Fitting a nanobody to an iron-sulfur cluster assembly accessory protein

An arginine stood out on the target, an iron-sulfur cluster assembly accessory protein from Candidatus Methanollivieraceae. It faced a glutamate on the starting nanobody, but also two arginines, so attraction and repulsion met at one side chain. All structures and outcomes here were predicted by computer, and none was measured.

Target: MVTVTNRAADEIKKILEEEGKEDRLLRIYLAEVDYNGPRYALKLEKGISEDDVKVERNGIGVVFERSLEIELKESQIDYIDDSCGSGFAVRDQNVGGCGYNCGSCGRC

Starting nanobody: QVQLVESGGGLVQAEGSLRLSCLVSGDDAMLAELGWYRQAPGKQREFVARINILQPPQYADSVRGRFTISKDNSKKTLYLQMGSLQPEDTAVYYCRLNDGRSYWGQGTQVTVSS

Predicted starting complex, target first:
């Protein structure tokens, strides 16, 4: 099932407190699909529907559409802090890729 | 209901600057992924820049270092600061909100003359 790293959980809790949005959930959603495959993105969301799956990971409520459950079962939410910038990423541990450690790019 | 209204386009000389604005309406719309896309005559719409509260800004390689995406949550406005403009940047620029579904504005024309 989807995982949330300790670092990502800590940073999400900070954002929720700073934005005054402690009642929000972390939604994973399919932002785009192209010939390179799916790109998943994150947002803070208030409600859920009957079409959603909600799980708790590292003290963070995570939600996503039930239709994505299979695709996301090996996904990890991590926090990236390198020379290209800071932010969260959704990684599919089964597919692999360059990932968040592209520190030589100089620009993200 | 999400609504997106672009403004700030126009005619500018090469090496000039423009700032595009996109007024975003809808509950929690500023918490979603917001971005700019553009479509030049005879070409497919292409990604320019995107931003959200959880991820660092991302840019297409062709605009990195020249364009800056930003937003003002209190004004519910997404911005694209465009510098060092070239004729190749000529296009209709579209604001996008992506929350799992895509919402698009009507576009604003940017024309860069040599």
């Amino acid at each position: 099932m989807v995982t949330v790293t300790n670092r990502a959980a800590d940073e999400i809790k900070k954002i929720l407190e700073e934005e005054g949005k402690e009642d929000r959930l972390l939604r994973i959603y399919l932002a785009e699909v192209d010939y390179n495959g799916p790109r998943y993105a994150l947002k803070l969301e208030k409600g859920i529907s009957e079409d959603d799956v909600k799980v708790e990971r590292n003290g963070i409520g995570v939600v996503f559409e039930r239709s994505l459950e299979i695709e996301l079962k090996e996904s990890q939410i991590d926090y990236i802090d390198d020379s290209c910038g800071s932010g969260f990423a959704v990684r599919d541990q089964n597919v692999g890729g360059c990932g968040y450690n592209c520190g030589s790019c100089g620009r993200c | 209901q999400v609504q997106l209204v672009e403004s700030g386009g126009g005619l500018v000389q090469a090496e000039g600057s423009l700032r595009l604005s996109c007024l975003v309406s809808g509950d929690d719309a500023m918490l979603a992924e917001l971005g700019w896309y553009r479509q030049a005559p005879g070409k497919q719409r292409e990604f320019v820049a995107r931003i959200n509260i959880l991820q660092p800004p991302q840019y297409a390689d062709s605009v990195r270092g020249r364009f800056t995406i930003s937003k003002d949550n209190s004004k519910k406005t997404l911005y694209l600061q465009m510098g060092s403009l070239q004729p190749e940047d000529t296009a209709v620029y579209y604001c996008r909100l992506n929350d799992g579904r895509s919402y698009w504005g009507q576009g604003t024309q940017v024309t860069v003359s040599s």

Numbering runs sequentially along each chain, not by an antibody scheme. The target's arginine was Arg39, paired with binder Glu33 in CDR1. The binder's nearby Arg50 and Arg96 formed salt bridges with target Glu32, while Leu54 in CDR2 nestled against target Leu42, Lys43 and Phe88. Every swap was made in the binder, and each trial was built on and compared with the incumbent, the best design so far.

Trial 1. The swap p.Arg101Gly removed a CDR3 side chain that had no lasting contact with the target. The predicted outcome for binding was an improvement, and the variant became the incumbent. Gly101 made no contact either, and binder Tyr37 and Gln55 lost hydrogen bonds, so the contacts did not explain the gain. Shedding positive charge or freeing the loop may have helped.

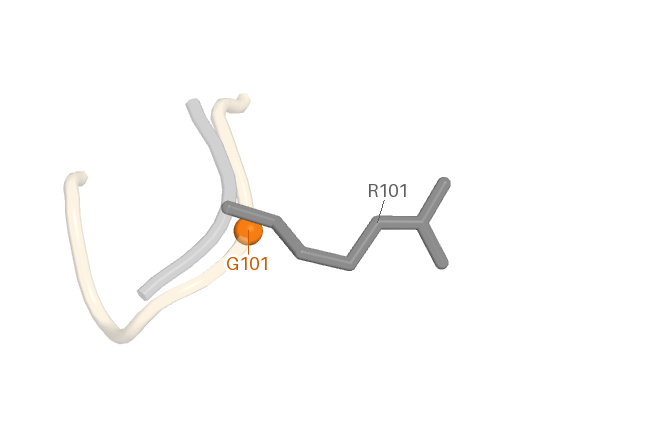
The p.Arg101Gly swap, with the old side chain gray and the new one orange; target residues, blue in these close-ups, are too distant to appear here. Throughout, dashed lines are the polar contacts of just the one model drawn; a bond that most other predictions lack is treated as absent in the text.

Trial 2. Next door, p.Gly100Ser replaced a glycine that grazed target Tyr29 and Leu30. Predicted binding deteriorated, and the swap was dropped. Ser100 hydrogen-bonded to target Lys43, while binder Asp99 traded its backbone hydrogen bond to that lysine for a salt bridge and came near target Glu45. The meeting of those two negative charges may have offset the new bonds.

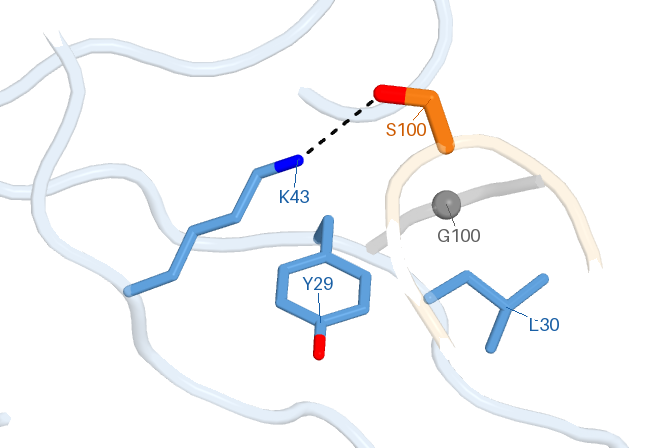
The p.Gly100Ser swap with target Tyr29, Leu30 and Lys43.

Trial 3. In CDR2, p.Pro57Ile changed a residue with no steady hold on the target. The result was a better predicted binder and a new incumbent. Ile57 stayed out of contact, but its neighbors engaged: Asn52 hydrogen-bonded to the backbone of target Leu42, Leu54 reached target Ile15, and Gln55 settled against target Ala41. Removing proline's backbone constraint probably let the loop sit more closely.

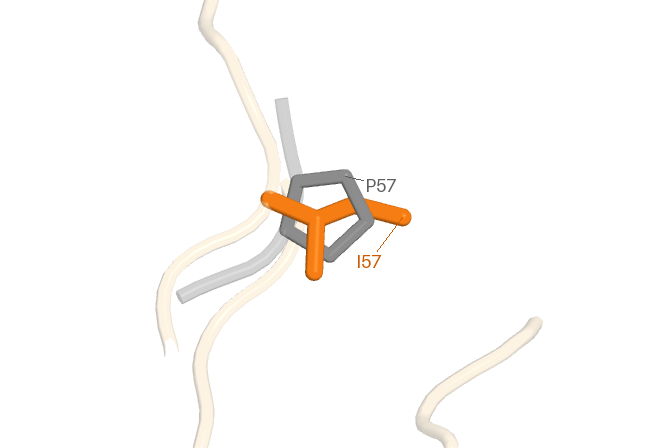
The p.Pro57Ile swap, with no target residue near enough to draw.

Trial 4. As for p.Leu31Asn, which replaced a CDR1 leucine resting on target Lys21, the binder was expected to bind about as well as before. Asn31 hydrogen-bonded to the same lysine, while binder Leu54 slipped off target Ile15. A lysine offers both a greasy stem and a polar tip, which may explain why either residue served. The incumbent stayed.

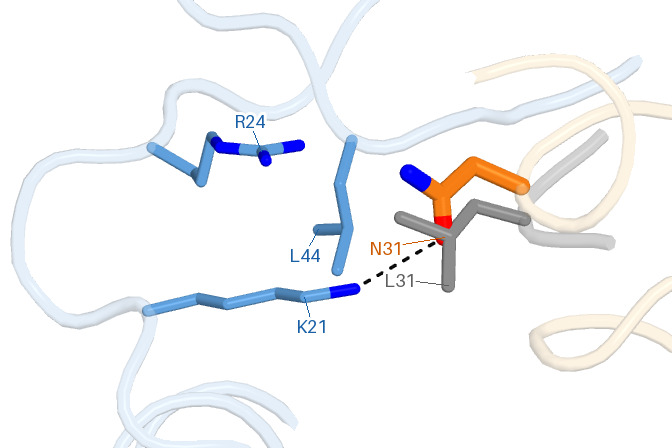
The p.Leu31Asn swap with target Lys21, Arg24 and Leu44.

Trial 5. The swap p.Gly100Arg put a long, charged side chain where glycine had skimmed target Tyr29. It left predicted affinity about the same and was not kept. Arg100 lay against target Arg27 and Tyr29 and formed a salt bridge with target Glu65. Repulsion from Arg27 plausibly canceled the benefit.

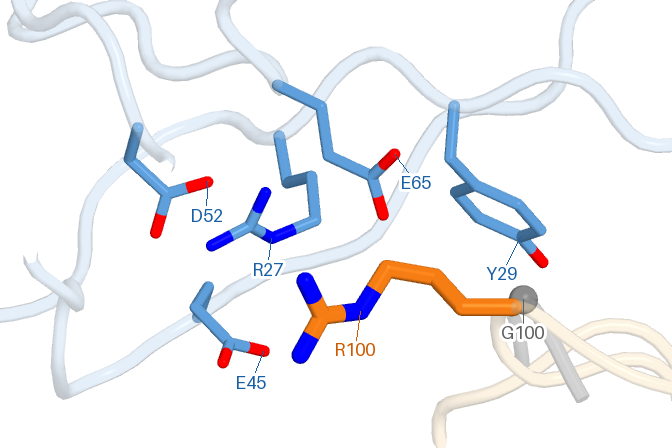
The p.Gly100Arg swap with target Arg27, Tyr29, Glu45, Asp52 and Glu65.

Trial 6. Two changes came together, p.Arg50Ser and p.Asn98Tyr. Arg50 in CDR2 had bridged to target Glu32 and leaned on Arg39, while Asn98 in CDR3 had hydrogen-bonded with target Tyr29 and the backbone of Ala31. The predicted outcome was a steep decline, and both were discarded. The variant could not be placed reliably on the target. Lost polar contacts or tyrosine's bulk could have been responsible.

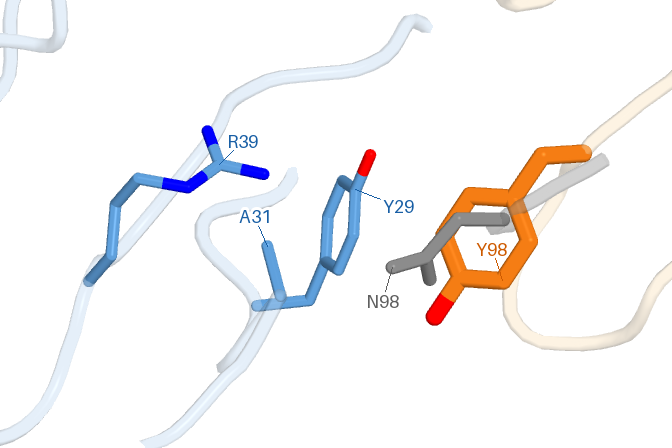
The p.Asn98Tyr swap with target Tyr29, Ala31 and Arg39.

Trial 7. In CDR2, p.Ile53Arg replaced an isoleucine lying against target Glu19, and p.Gln58Arg replaced a glutamine that brushed target Tyr100 and Ser104. Predicted binding improved, and the pair entered the incumbent. Arg53 made a salt bridge with Glu19, seemingly a more natural partner for that helix residue. Arg58 hydrogen-bonded to the backbone of target Cys84 and touched Cys108. The gain, not yet assignable to either swap, came even though binder Asp28 and Arg50 lost salt bridges and Leu31 left target Lys21.

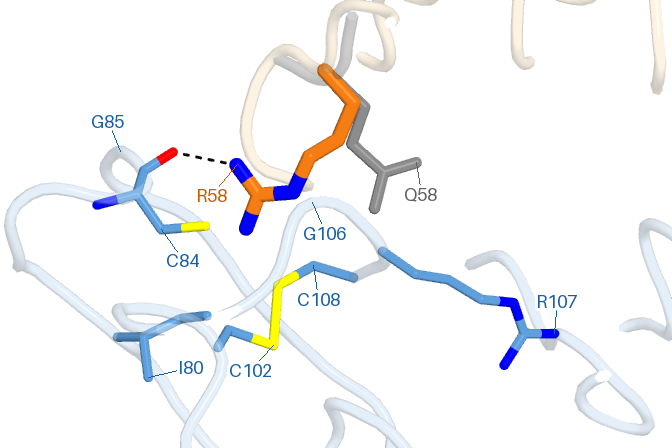
The p.Gln58Arg swap with target residues including Cys84, Gly85, Arg107 and Cys108.

Trial 8. The swap p.Gly100Leu added hydrophobic bulk where glycine had lightly met target Tyr29 and Leu30. It brought no predicted change in binding and was set aside. Leu100 rested on target Arg27 and Tyr29, but binder Leu54 and Pro56 lost touch with target Leu44 and Gly85, respectively. Packing gained in one loop was perhaps paid for in another.

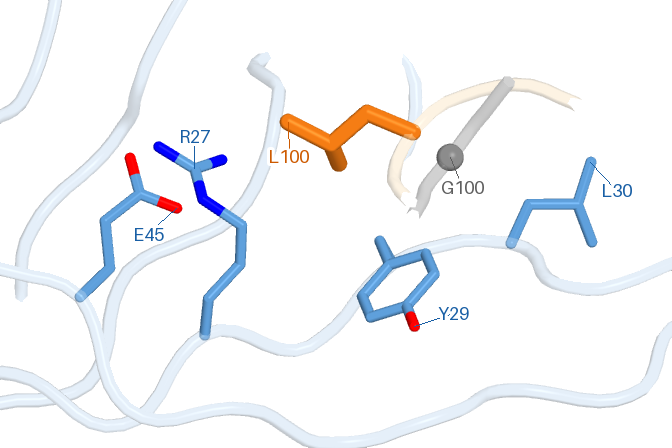
The p.Gly100Leu swap with target Arg27, Tyr29, Leu30 and Glu45.

Trial 9. As for p.Pro56Arg with p.Arg58Lys, the proline had sat against target Ile80 and the stretch from Gly85 to Gly87, and the arginine had held target Cys84 and Cys108. The binder was predicted to bind far worse, and the incumbent stood. No trustworthy binding position emerged. A long arginine may not have fitted where compact proline lay, though the shorter reach of Lys58 could also have mattered.

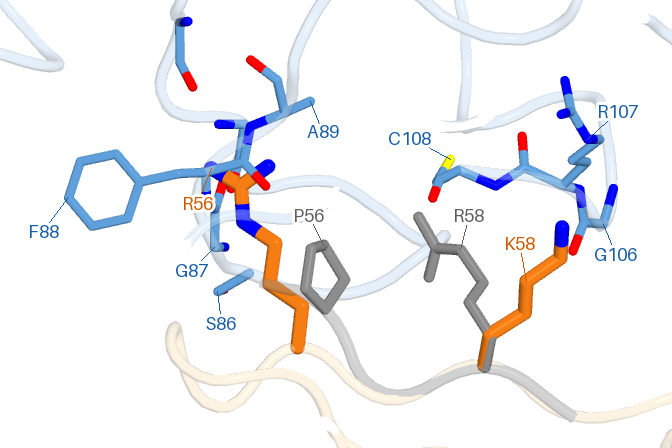
The p.Pro56Arg and p.Arg58Lys variant laid onto the earlier design's pose, with target residues including Ile80, Ser86, Gly87 and Cys108.

Trial 10. The swap p.Ala32Gly trimmed a CDR1 residue that only grazed target Tyr29. It spared predicted affinity without raising it and was not adopted. Gly32 grazed the same tyrosine and nothing else shifted, suggesting that the methyl group contributed little.

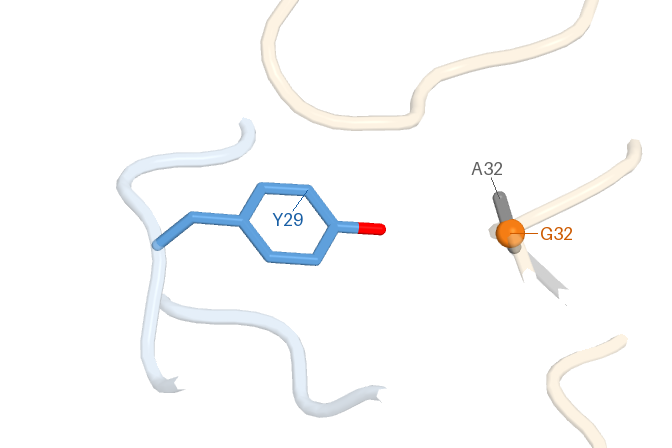
The p.Ala32Gly swap beside target Tyr29.

Trial 11. The next change combined p.Arg58Asn, at the contact with target Cys84 and Cys108, and p.Asp99Phe, at a CDR3 residue whose backbone hydrogen-bonded to target Lys43. The predicted outcome was a large decline, and neither was retained. Asn58 merely brushed target Ser104, while Phe99 kept the backbone bond. Lost reach at position 58 or lost negative charge beside the lysine might account for it.

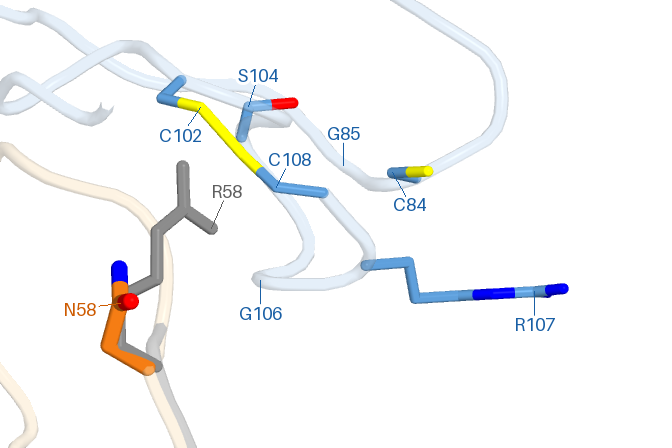
The p.Arg58Asn swap with target residues including Cys84, Ser104 and Cys108.

Trial 12. The swap p.Arg58His altered the same contact with the target's cysteines, and p.Asn98Gly removed the side chain bonded to the backbone of target Ala31. Predicted binding deteriorated, leaving the incumbent in place. His58 only skimmed target Ser104, and Gly98 only skimmed target Tyr29. Both positions gave up hydrogen bonding, so either could have caused the drop.

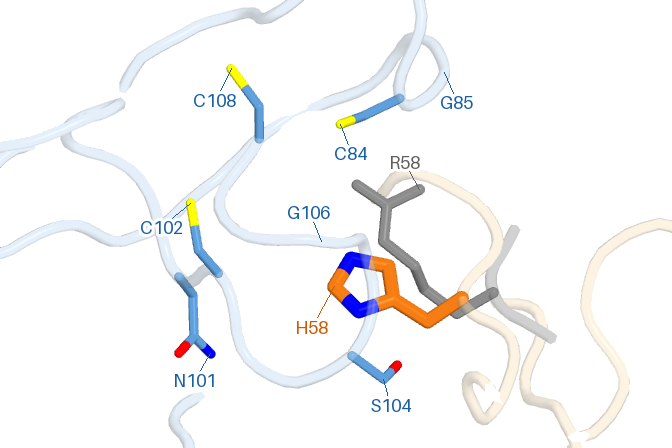
The p.Arg58His swap with target residues including Cys84, Ser104 and Cys108.

Trial 13. Together, p.Glu33Tyr and p.Arg53Thr replaced the salt bridge partners of target Arg39 and Glu19, respectively. The result was a much worse predicted binder, which was not carried forward. Its position on the target was too uncertain to read contacts from. Neither replacement carries a charge, so lost charge pairing was a likely cause, in unknown shares.

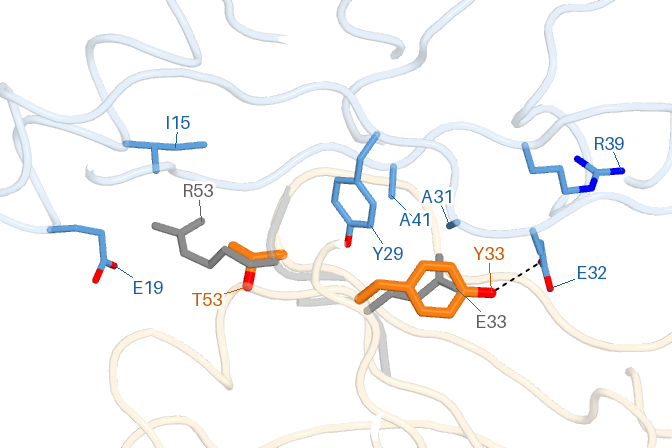
The p.Glu33Tyr and p.Arg53Thr swaps with target residues including Glu19, Glu32 and Arg39.

Trial 14. As for p.Pro56Thr with p.Arg58Trp, these replaced the proline lying along target Gly85 to Gly87 and the arginine reaching target Cys84. The binder was expected to bind far worse, and the pair was dropped. Trp58 found target Cys105, but Thr56 kept only a faint touch on target Ser86 to Phe88. Binder Asn52 and Gln55 also lost their hydrogen bonds to the backbone of target Leu42, suggesting that the pair had unseated much of CDR2.

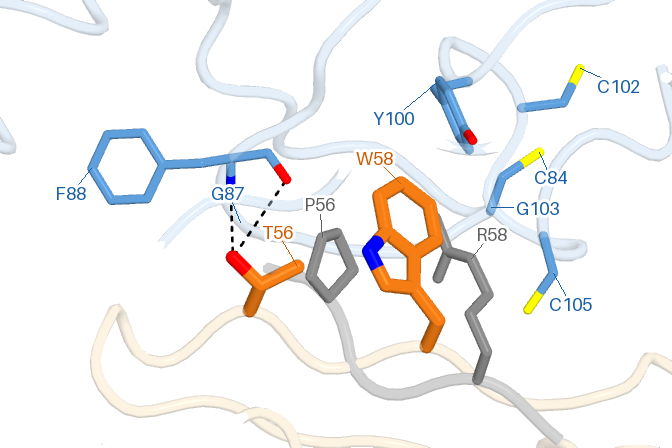
The p.Pro56Thr and p.Arg58Trp swaps with target residues including Cys84, Gly87, Phe88 and Cys105.

Trial 15. The swap p.Gly100Ala added a methyl group at the light contact with target Tyr29 and Leu30. It left modelled affinity about level, and the incumbent remained. Ala100 sat against Tyr29, and binder Asp99 exchanged its backbone bond to target Lys43 for a salt bridge. That exchange had accompanied every swap at position 100, so it did not seem to decide the outcome.

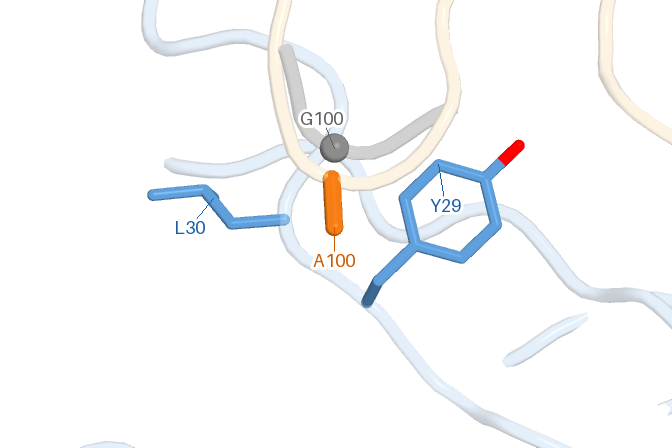
The p.Gly100Ala swap with target Tyr29 and Leu30.

Trial 16. The swap p.Leu31Asp, at a leucine now only brushing target Lys43 and Leu44, was paired with p.Gly100Leu, at the glycine near target Tyr29 and Leu30. The predicted outcome was an improvement, and both joined the incumbent. Leu100 again rested on target Arg27 and Tyr29, Asp31 just grazed target Lys43, and binder Tyr37 regained its hydrogen bond to target Glu32. Since Leu100 alone had been neutral, Asp31 apparently mattered, by itself or in combination. Its charge may have suited the nearby lysines, though it formed no salt bridge.

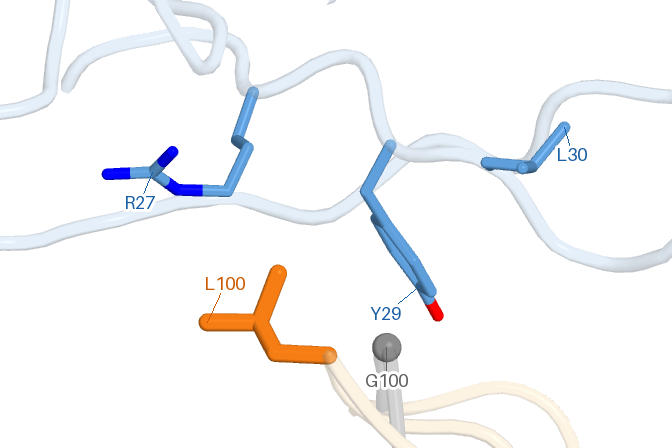
The p.Gly100Leu swap with target Arg27, Tyr29 and Leu30.

Trial 17. The swap p.Arg53Ile restored the original residue in place of the arginine paired with target Glu19. Predicted binding deteriorated, so arginine stayed. Ile53 made only glancing contact with target Leu44, and a new salt bridge between binder Asp31 and target Lys21 did not make up the difference. This single swap isolated the value of Arg53, which most likely lay in its charge pairing.

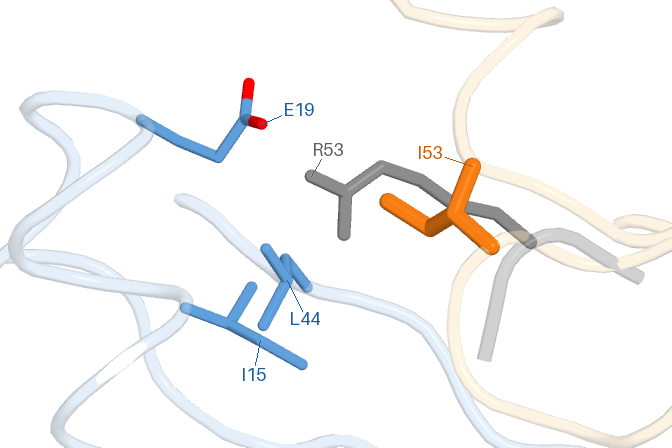
The p.Arg53Ile swap with target Ile15, Glu19 and Leu44.

Trial 18. The swap p.Glu33Lys reversed the charge facing target Arg39, while p.Arg96Ser removed a CDR3 arginine bonded to target Glu32 and the backbone of Ala31. The result was a far worse predicted binder, and the incumbent held. No dependable complex emerged. Repulsion between Lys33 and Arg39, loss of the Arg96 bonds, or both could explain it.

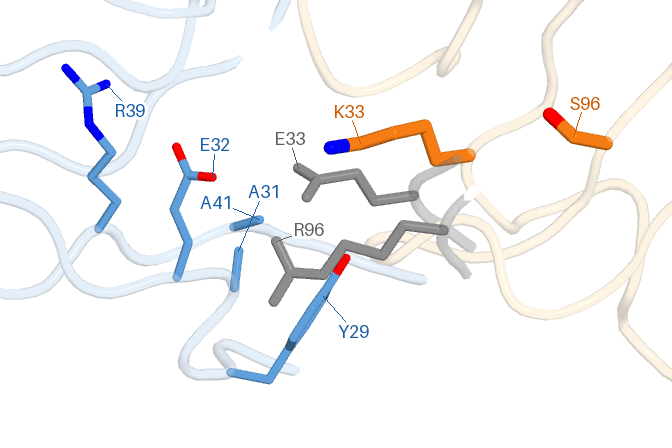
The p.Glu33Lys and p.Arg96Ser swaps with target residues including Ala31, Glu32 and Arg39.

The best design overall came from trial 16 and carried p.Leu31Asp, p.Ile53Arg, p.Pro57Ile, p.Gln58Arg, p.Gly100Leu and p.Arg101Gly. It was predicted to bind far better than the starting nanobody, with a confidently modelled interface.

Final nanobody: QVQLVESGGGLVQAEGSLRLSCLVSGDDAMDAELGWYRQAPGKQREFVARINRLQPIRYADSVRGRFTISKDNSKKTLYLQMGSLQPEDTAVYYCRLNDLGSYWGQGTQVTVSS

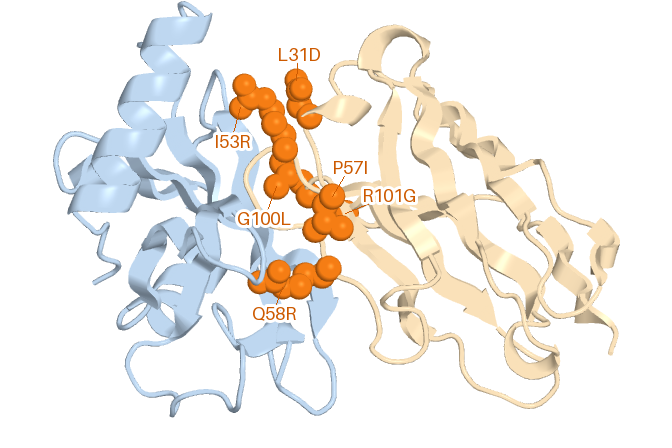
The whole final complex, with the target pale blue, the binder pale orange and the side chains that differ from the start as orange spheres.

For this target, the predictions favor matched charges around a closely seated CDR2. The clearest case is arginine at binder position 53, facing target Glu19. They also favor keeping acidic Glu33 opposite target Arg39, basic Arg96 opposite target Glu32, Arg50 alongside, and small, polar Asn98 against target Ala31, although these were changed only in paired swaps.

In CDR2, the favored design has hydrophobic Leu54 against target Leu42 and Phe88, polar Asn52 and Gln55 bonding to the Leu42 backbone, and compact Pro56 along target Ser86 and Gly87. Every pair that replaced Arg58 fared worse, but it was never tested alone and made no steady contact in the final complex. Away from direct contact, isoleucine is preferred to proline at 57, and glycine to arginine at 101. At the edge, the predictions favor Asp31 together with Leu100, and Asp99 pairs with target Lys43.

They argue against serine at binder position 100, isoleucine at 53, and paired swaps that strip the charged core or disturb Pro56. Extra contacts alone were not enough: arginine, leucine and alanine at position 100 each added some without improving predicted binding.